# Fitting a nanobody to a viral tail assembly chaperone

A surface that mixes charged side chains, hydrophobic patches and exposed backbone asks several things of a binder at once. Charges need partners, greasy groups need cover, and backbone hydrogen bonds form only when two chains meet at the right distance and angle. This site, on a tail assembly chaperone from a prokaryotic dsDNA virus, posed all three problems across its helices and loops.

Target sequence: MANKKRGFIDLQIGGKKRTLHFSMNFWSEFTEQMNIPLQDIGLAFEKGISLKGIRALIYSALLANDQEQGNVIDYTLFSVGTWLDNLDSEKINDIVQTMLESKILGISMSENVKPGKAKPSKAK

Starting nanobody: QVQLQESGGGLVQAGGSLRLSCAVSGITFSRYTMYWYRQAPGKQRELVAIIFRDGSTNYADSAKGRFTISRDNTKNTVYLQMDNLKPEDTAVYYCNADNAFGSYWGQGTQVTVSS

Predicted structure:
Amino acid sequence: MANKKRGFIDLQIGGKKRTLHFSMNFWSEFTEQMNIPLQDIGLAFEKGISLKGIRALIYSALLANDQEQGNVIDYTLFSVGTWLDNLDSEKINDIVQTMLESKILGISMSENVKPGKAKPSKAK
Amino acid sequence: QVQLQESGGGLVQAGGSLRLSCAVSGITFSRYTMYWYRQAPGKQRELVAIIFRDGSTNYADSAKGRFTISRDNTKNTVYLQMDNLKPEDTAVYYCNADNAFGSYWGQGTQVTVSS
């Protein structure tokens, strides 16, 4: 049973309902896909992420959930890319907000730098 | 176009209170987690408080018990109630929201706490 805590979002994508999980397994995969250290993830969002970045984000969160649950992986990074056509900007925003709200991001305010410090710092 | 605008800053004696407001436009406000940051002179900008989309909150240790973040989705506004202010709370306070397309910040509002 999927946990209703922060860091989970369900999507109708790739022909069925799928769950994204923004766990440490997600952050491990995502930082590898983006080729950036975890502490620099906020910089990736400062001016917005590319379509390749959005693809990597969704893929990494799908993979994290499915591997944690022992589900069959029936997609690739590129098949996730084709599924982006079914996501409008509001749904992409919900996905990104769920990532930002993950327990890891939410807990890290009073602690050392953690995956949850995905804060773009410079405005203006 | 996304706009965030802080207000409510000013000069206050230690032990006093201020309420900051941040008016937000150009996004569907209820679908965003909102943040307050502050930056004192010569220091790095630091996170003060978070209010999540569901209304739950989280605070930096320096703010716990003294500051309260809240939101009004009908007014597209996030608030920071600051009580028992100390000189070390002196800073420019910024509200913030992020999405896939960028990081959005207000211009900031100065809070100065005199001893």
């Amino acid at each position: 049973m999927a946990n209703k805590k922060r860091g989970f979002i369900d999507l109708q994508i790739g022909g069925k309902k799928r769950t994204l999980h923004f766990s440490m397994n997600f952050w491990s995969e995502f930082t590898e896909q983006m080729n950036i250290p975890l502490q620099d993830i906020g910089l990736a969002f400062e001016k917005g992420i590319s379509l390749k970045g959005i693809r990597a984000l969704i893929y990494s969160a799908l993979l994290a959930n499915d591997q944690e649950q022992g589900n069959v992986i029936d997609y690739t990074l590129f098949s996730v890319g084709t599924w982006l056509d079914n996501l409008d900007s509001e749904k992409i925003n919900d996905i990104v907000q769920t990532m930002l709200e993950s327990k890891i991001l939410g807990i890290s305010m009073s602690e050392n730098v953690k995956p949850g410090k995905a804060k773009p710092s410079k405005a203006k | 176009q996304v706009q965030l605008q802080e207000s409510g800053g000013g000069l206050v004696q230690a032990g006093g209170s201020l309420r900051l407001s941040c008016a937000v436009s150009g996004i569907t406000f209820s679908r965003y987690t909102m943040y307050w940051y502050r930056q004192a002179p010569g220091k790095q900008r630091e996170l003060v408080a978070i209010i999540f989309r569901d209304g739950s909150t989280n605070y930096a240790d320096s703010a716990k018990g003294r500051f309260t973040i809240s939101r009004d989705n009908t007014k597209n506004t996030v608030y920071l109630q600051m009580d028992n202010l100390k000189p070390e709370d002196t800073a420019v306070y910024y509200c913030n929201a992020d999405n896939a397309f960028g990081s959005y910040w207000g211009q900031g509002t100065q809070v100065t706490v005199s001893s």

Residues are numbered sequentially along each chain, without an antibody numbering scheme. Every structure here was computed, and each change in binding reflects how a prediction model rated the variant's interface, with nothing measured in the lab.

## Round 1: Y32L/S103T

Y32L/S103T made predicted binding much weaker than in the starting design. In the binder's CDR1 loop, Tyr32 had hydrogen-bonded to target Asn93 and rested against both Asn93 and Gln97, whereas leucine only grazed Gln97. In CDR3, Ser103 had shared a backbone hydrogen bond with target Glu46, which threonine lost. The pose shifted, bringing binder Phe101 against target Ser89. Either substitution could have done the damage, and neither was kept.

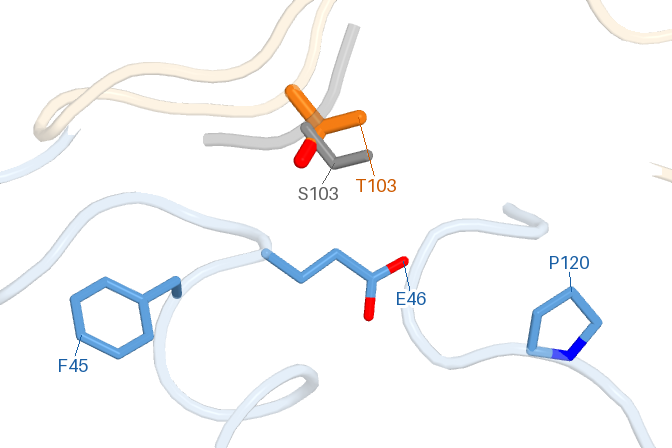
S103T near target Phe45, Glu46 and Pro120, with the old side chain in gray, the new one in orange and target residues in blue. These views use one predicted model apiece and draw its polar contacts as dashes; the text follows the consensus of the predictions, so the two can differ.

## Round 2: D54F

The calculation strongly disfavored D54F, in CDR2. Binder Asp54 had formed a salt bridge with target Arg6, a pairing that an uncharged ring cannot reproduce. That loss was a plausible cause, although the variant could not be placed reliably on the target. The starting design stayed.

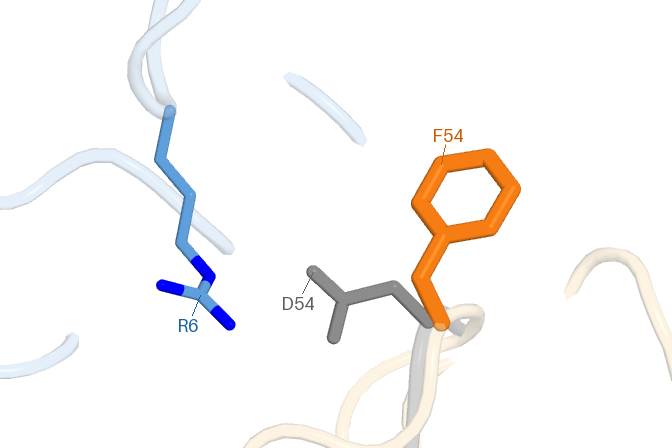
D54F beside target Arg6, with the variant overlaid on the earlier design's pose.

## Round 3: D98I

With D98I, in CDR3, predicted binding was stronger, and this became the best design so far. Both aspartate and isoleucine hydrogen-bonded to target Gln97 through their backbone. The pose adjusted, and binder Ser103 settled against target Glu46. Since position 98 lay near target Leu100 and Met109, a hydrocarbon side chain probably suited the surroundings better than a carboxylate, which is costly to shield from water.

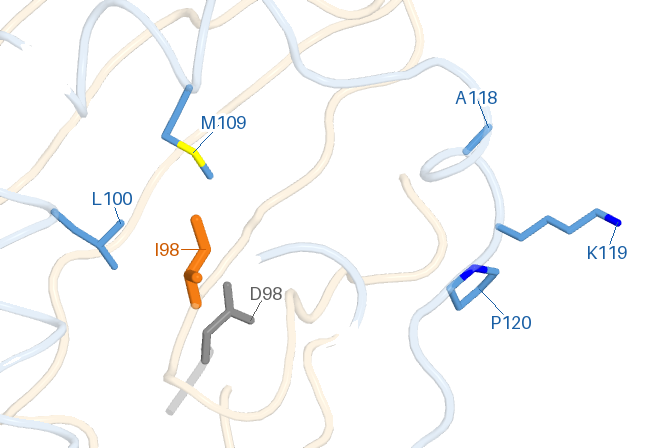
D98I with nearby target residues including Leu100, Met109 and Ala118.

## Round 4: Y35F/F101Y

Adding Y35F/F101Y to the D98I design left predicted binding about the same. Tyr35 in CDR1 had only brushed target Leu100, and phenylalanine found no lasting contact. In CDR3, Tyr101 retained phenylalanine's faint contacts with target Lys47 and Gly48 and added equally faint ones with Ser89 and Ile92. Neither hydroxyl appeared to matter much, and the pair was dropped.

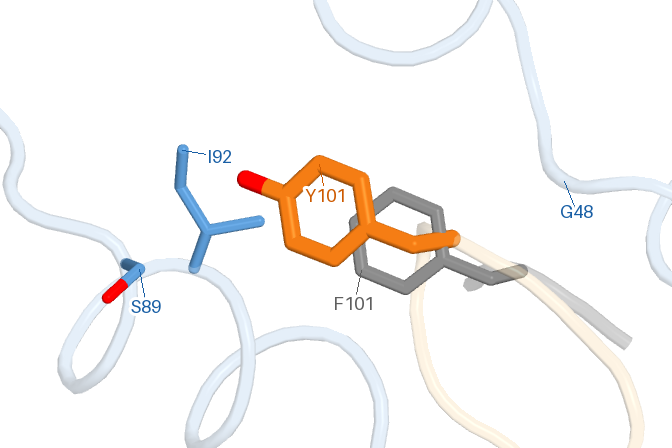
F101Y near target Gly48, Ser89 and Ile92.

## Round 5: I98L

I98L made little difference to the calculation. Leucine preserved the backbone hydrogen bond to target Gln97 and, in a shifted pose, nestled against target Phe45 and Leu100. The added contacts brought no clear benefit, suggesting that either hydrophobic isomer could serve here. The binder kept Ile98.

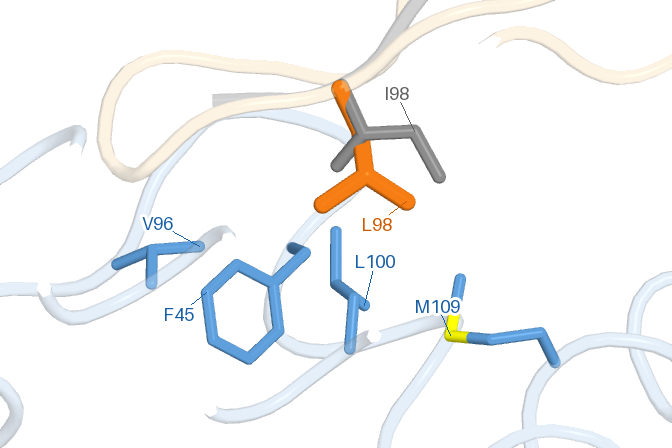
I98L among target Phe45, Val96, Leu100 and Met109.

## Round 6: Y32F/F52W

Predicted binding was weaker with Y32F/F52W, so the pair was set aside. Binder Phe32 still lay against target Asn93 and Gln97 but lacked tyrosine's hydrogen bond to Asn93. In CDR2, tryptophan maintained Phe52's contact with target Glu101 and also reached Gly106. The missing hydrogen bond was a reasonable suspect, though the larger ring could have contributed.

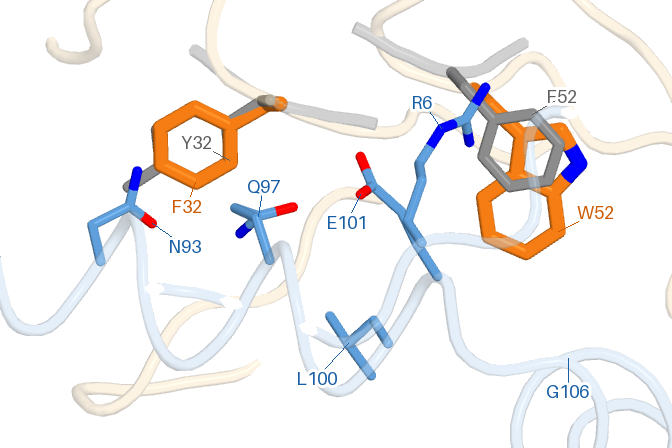
F52W and Y32F with target residues including Asn93, Gln97, Glu101 and Gly106.

## Round 7: Y35V/G102Y

Y35V/G102Y was heavily disfavored by the calculation and discarded. Binder Tyr35 had lightly touched target Leu100, while Gly102 in CDR3 had skimmed the target stretch from Phe45 to Gly48. A bulky ring might have crowded that stretch, but the variant gave no trustworthy pose, and the two effects could not be separated.

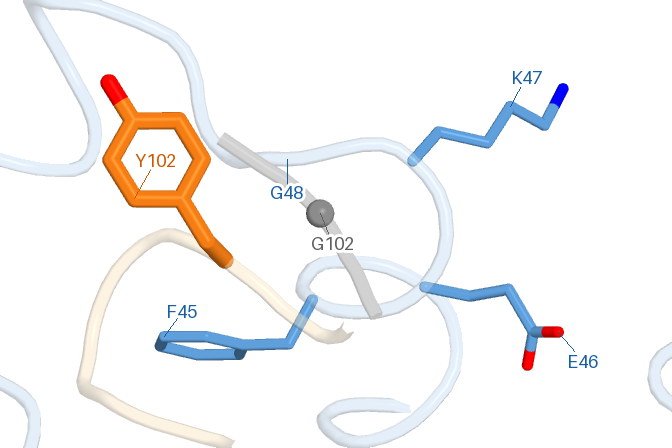
G102Y beside target Phe45 through Gly48, with the variant superimposed on the earlier design's pose.

## Round 8: G102L

G102L alone produced much weaker predicted binding. Leucine made no consistent contact where glycine had run alongside target Phe45 to Gly48. The neighboring binder residue, Ser103, lost its backbone hydrogen bond with target Glu46, and binder Tyr32 came away from target Gln97. Glycine's small size or backbone flexibility probably let CDR3 lie close to the target, and Gly102 was retained.

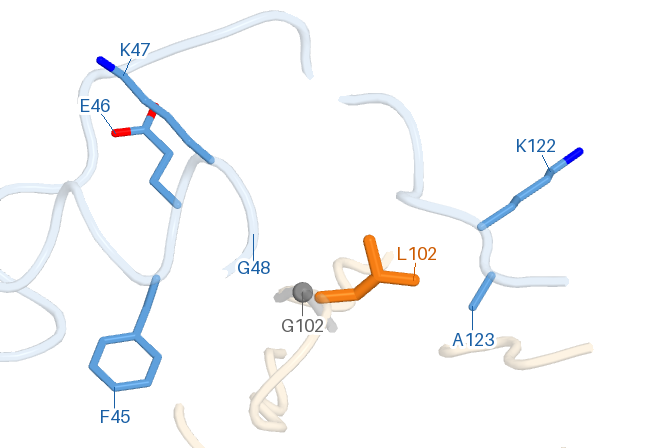
G102L with target Phe45 through Gly48, Lys122 and Ala123.

## Round 9: N99W

The calculation disfavored N99W, in CDR3, and it was not carried forward. Despite its size, tryptophan made only the same glancing contacts as asparagine, with target Phe45, Asn93, Val96 and Gln97. Meanwhile, binder Tyr32 stopped packing against target Gln97. The extra bulk seemed to disturb an existing contact without supplying a replacement.

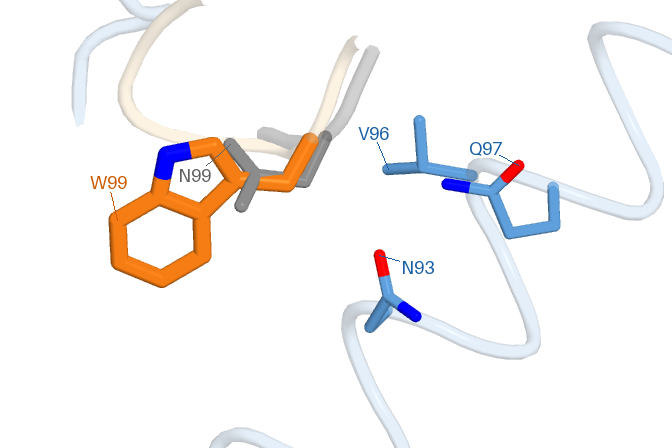
N99W near target Asn93, Val96 and Gln97.

## Round 10: F52R/G102Y

With F52R/G102Y, predicted binding was far weaker. Binder Arg52 kept phenylalanine's contact with target Glu101 but also pressed against target Arg6, putting two positive charges together. Binder Tyr102 lost glycine's light contacts, the pose moved, and the backbone bond between binder Ser103 and target Glu46 disappeared again. Repulsion and a displaced CDR3 were both credible causes. D98I remained the best design so far.

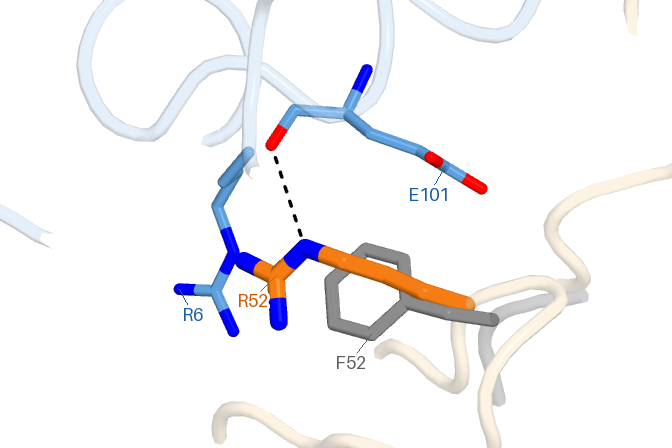
F52R beside target Arg6 and Glu101.

## Round 11: G102D

G102D weakened predicted binding sharply and was rejected. In the altered pose, aspartate grazed only Gly48 of the target stretch that glycine had followed. As with leucine, binder Ser103 lost its bond to target Glu46, and binder Tyr32 lost its packing against target Gln97. Similar damage from charged and hydrophobic residues suggested that the trouble lay in having a side chain here.

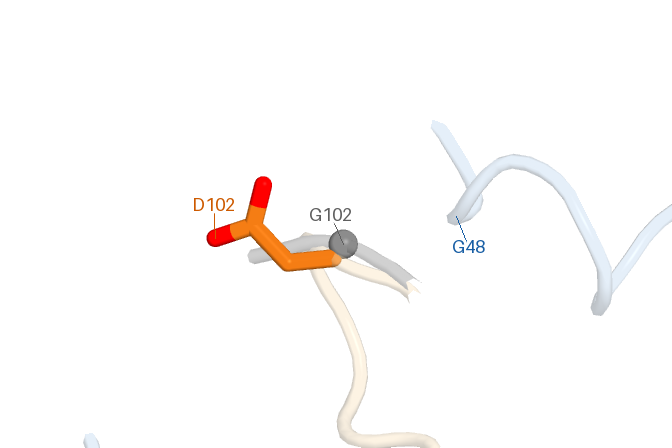
G102D near target Gly48, with the old binder overlaid on the new pose.

## Round 12: I98L/S103F

The calculation had no real preference between I98L/S103F and the best design so far. The pose shifted, and binder Leu98 again met target Phe45 and Leu100 while holding its backbone bond to Gln97. Binder Phe103 preserved serine's packing and backbone bond with target Glu46, and spread onto Gly42, Phe45 and Val113. The contacts did not explain why this broader coverage earned nothing. Neither substitution was adopted.

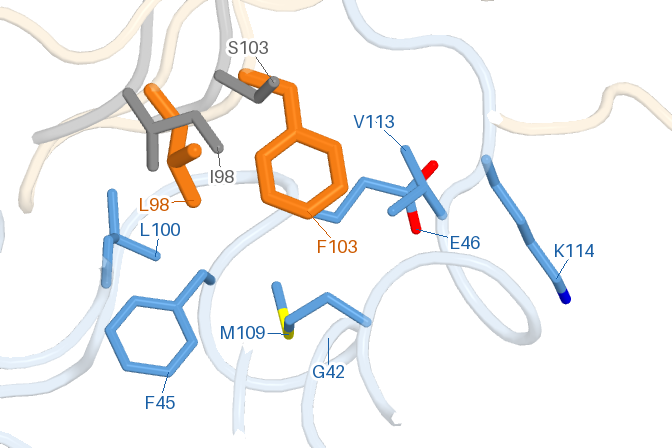
S103F and I98L with target residues including Gly42, Phe45, Glu46, Leu100 and Val113.

## Round 13: Y104H

Predicted binding was essentially unchanged by Y104H. Neither ring at this CDR3 position held a persistent contact with the target, which probably accounted for the indifference. Elsewhere, binder Arg53 gained packing against target Glu101 and lost a salt bridge with Asp94. The binder kept Tyr104.

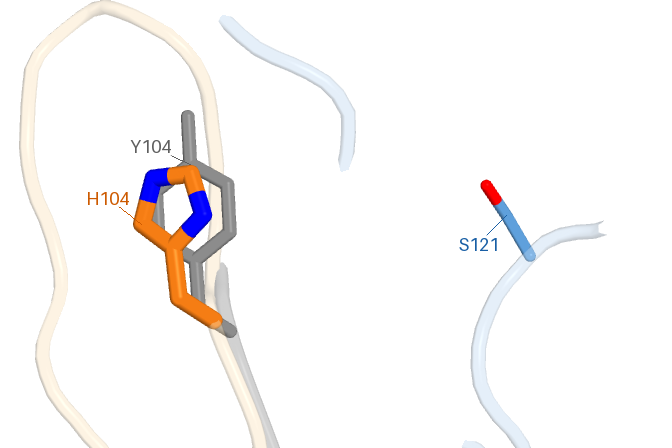
Y104H with target Ser121.

## Round 14: I50D/F52Y

The CDR2 pair I50D/F52Y was favored by the calculation and joined D98I in the best design so far. Where binder Phe52 had rested on target Glu101, tyrosine lay against both Arg6 and Glu101 and hydrogen-bonded to the Glu101 backbone. Binder position 50 had no regular target contact as either isoleucine or aspartate. The pose also shifted, and framework Arg45 met target Pro115.

Tyrosine's hydroxyl offered an appealing explanation, since it could add a polar bond while preserving the aromatic ring. However, neither substitution was tried alone, and Asp50 could have helped indirectly.

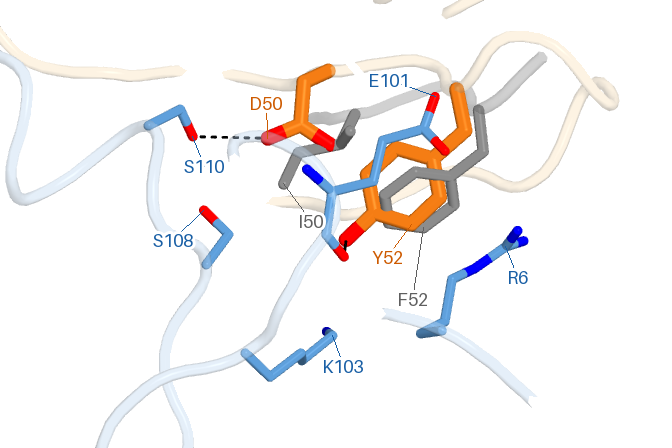
F52Y and I50D with target Arg6, Glu101, Lys103, Ser108 and Ser110.

## Round 15: R31I/A100E

R31I/A100E led to much weaker predicted binding and was abandoned. Arg31 in CDR1 had made a salt bridge with target Asp94 and a backbone hydrogen bond to Asn93. Ala100 in CDR3 had paired its backbone with that of target Ile49. Removing a positive charge and adding a negative one near an acidic helix was probably unfavorable, but no dependable pose emerged to show what happened.

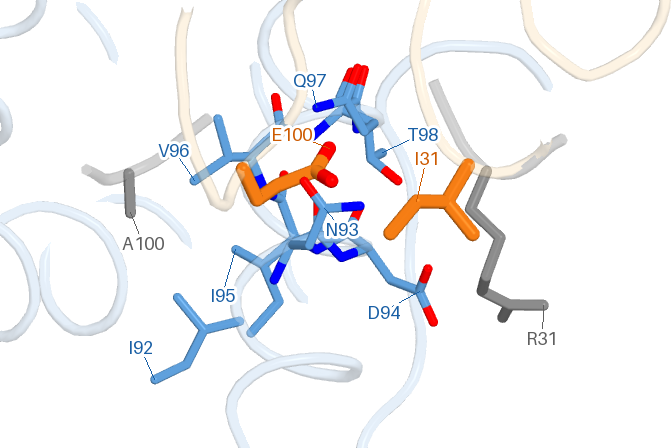
A100E and R31I along target Ile92 through Thr98, with the variant placed on the earlier design's pose.

## Round 16: Y35N

Under Y35N, predicted binding was weaker. Binder Tyr35 had by now come to rest against target Ser110, and asparagine replaced that packing with a hydrogen bond. As the pose moved, binder Asp50 gained another, to target Ser108. But CDR1 gave up Arg31's backbone bond to target Asn93, Tyr32's packing against target Gln97 and Thr33's hydrogen bond to target Glu101. Those losses apparently outweighed the gains, and Tyr35 stayed.

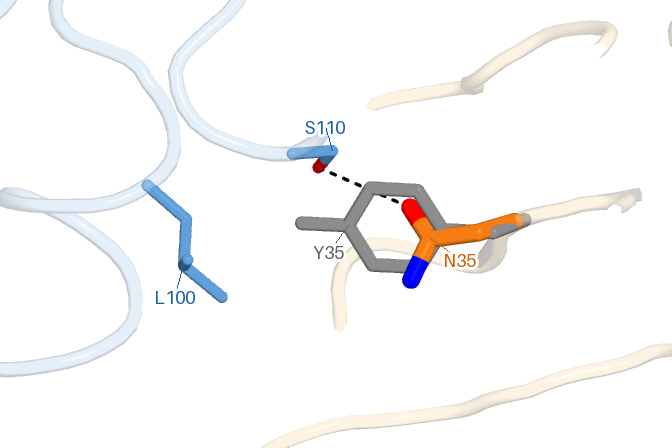
Y35N near target Leu100 and Ser110.

## The final design: I50D/F52Y/D98I

The best design overall came from round 14, and its predicted binding was much stronger than that of the starting nanobody.

Final sequence: QVQLQESGGGLVQAGGSLRLSCAVSGITFSRYTMYWYRQAPGKQRELVADIYRDGSTNYADSAKGRFTISRDNTKNTVYLQMDNLKPEDTAVYYCNAINAFGSYWGQGTQVTVSS

Its confidently modelled interface extended into the binder's framework, where Tyr37 hydrogen-bonded to the backbone of target Ser110, and Arg45 and Trp105 both leaned on target Pro115.

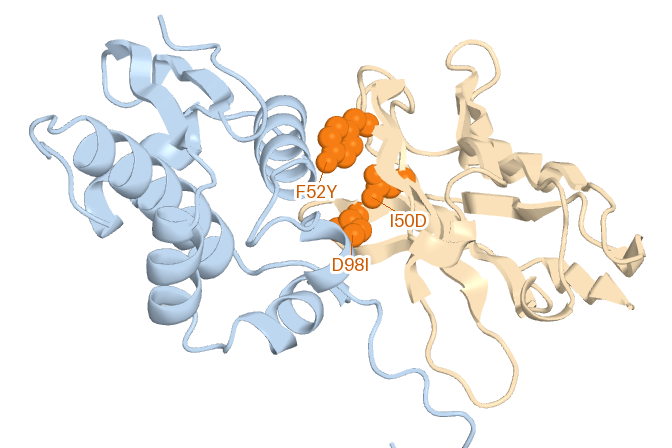
The whole final complex, with the target in pale blue, the binder in pale orange and the side chains that differ from the start as orange spheres.

## What this target wants from a binder

Along the target's acidic helix, the predictions favored positive charges and hydrogen-bonding groups. Binder Arg31 paired with target Asp94, and binder Arg53 with both Asp94 and Glu101. Binder Tyr32 and Thr33 engaged target Asn93, Gln97 and Glu101. Target Arg6 called for the opposite charge, supplied by binder Asp54 with a hydrogen bond from Ser56. Nearby, binder Tyr52 was favored in combination with Asp50.

In CDR3, the calculation preferred isoleucine or leucine at position 98, facing target Phe45 and Leu100. It also favored keeping binder Gly102, between the backbone bonds that Ala100 and Ser103 made to the target. Binder positions 101, 103 and 104 each tolerated a different aromatic residue in at least one variant, without clear gain.

The predictions argued against replacing binder Gly102, enlarging Asn99 to tryptophan, shrinking Tyr35 or removing the Asp54 salt bridge. Paired substitutions added less certain warnings against losing binder Arg31 or the Tyr32 hydroxyl, and against placing a positive charge beside target Arg6. New contacts generally counted for little when they came at the expense of the existing hydrogen bonds.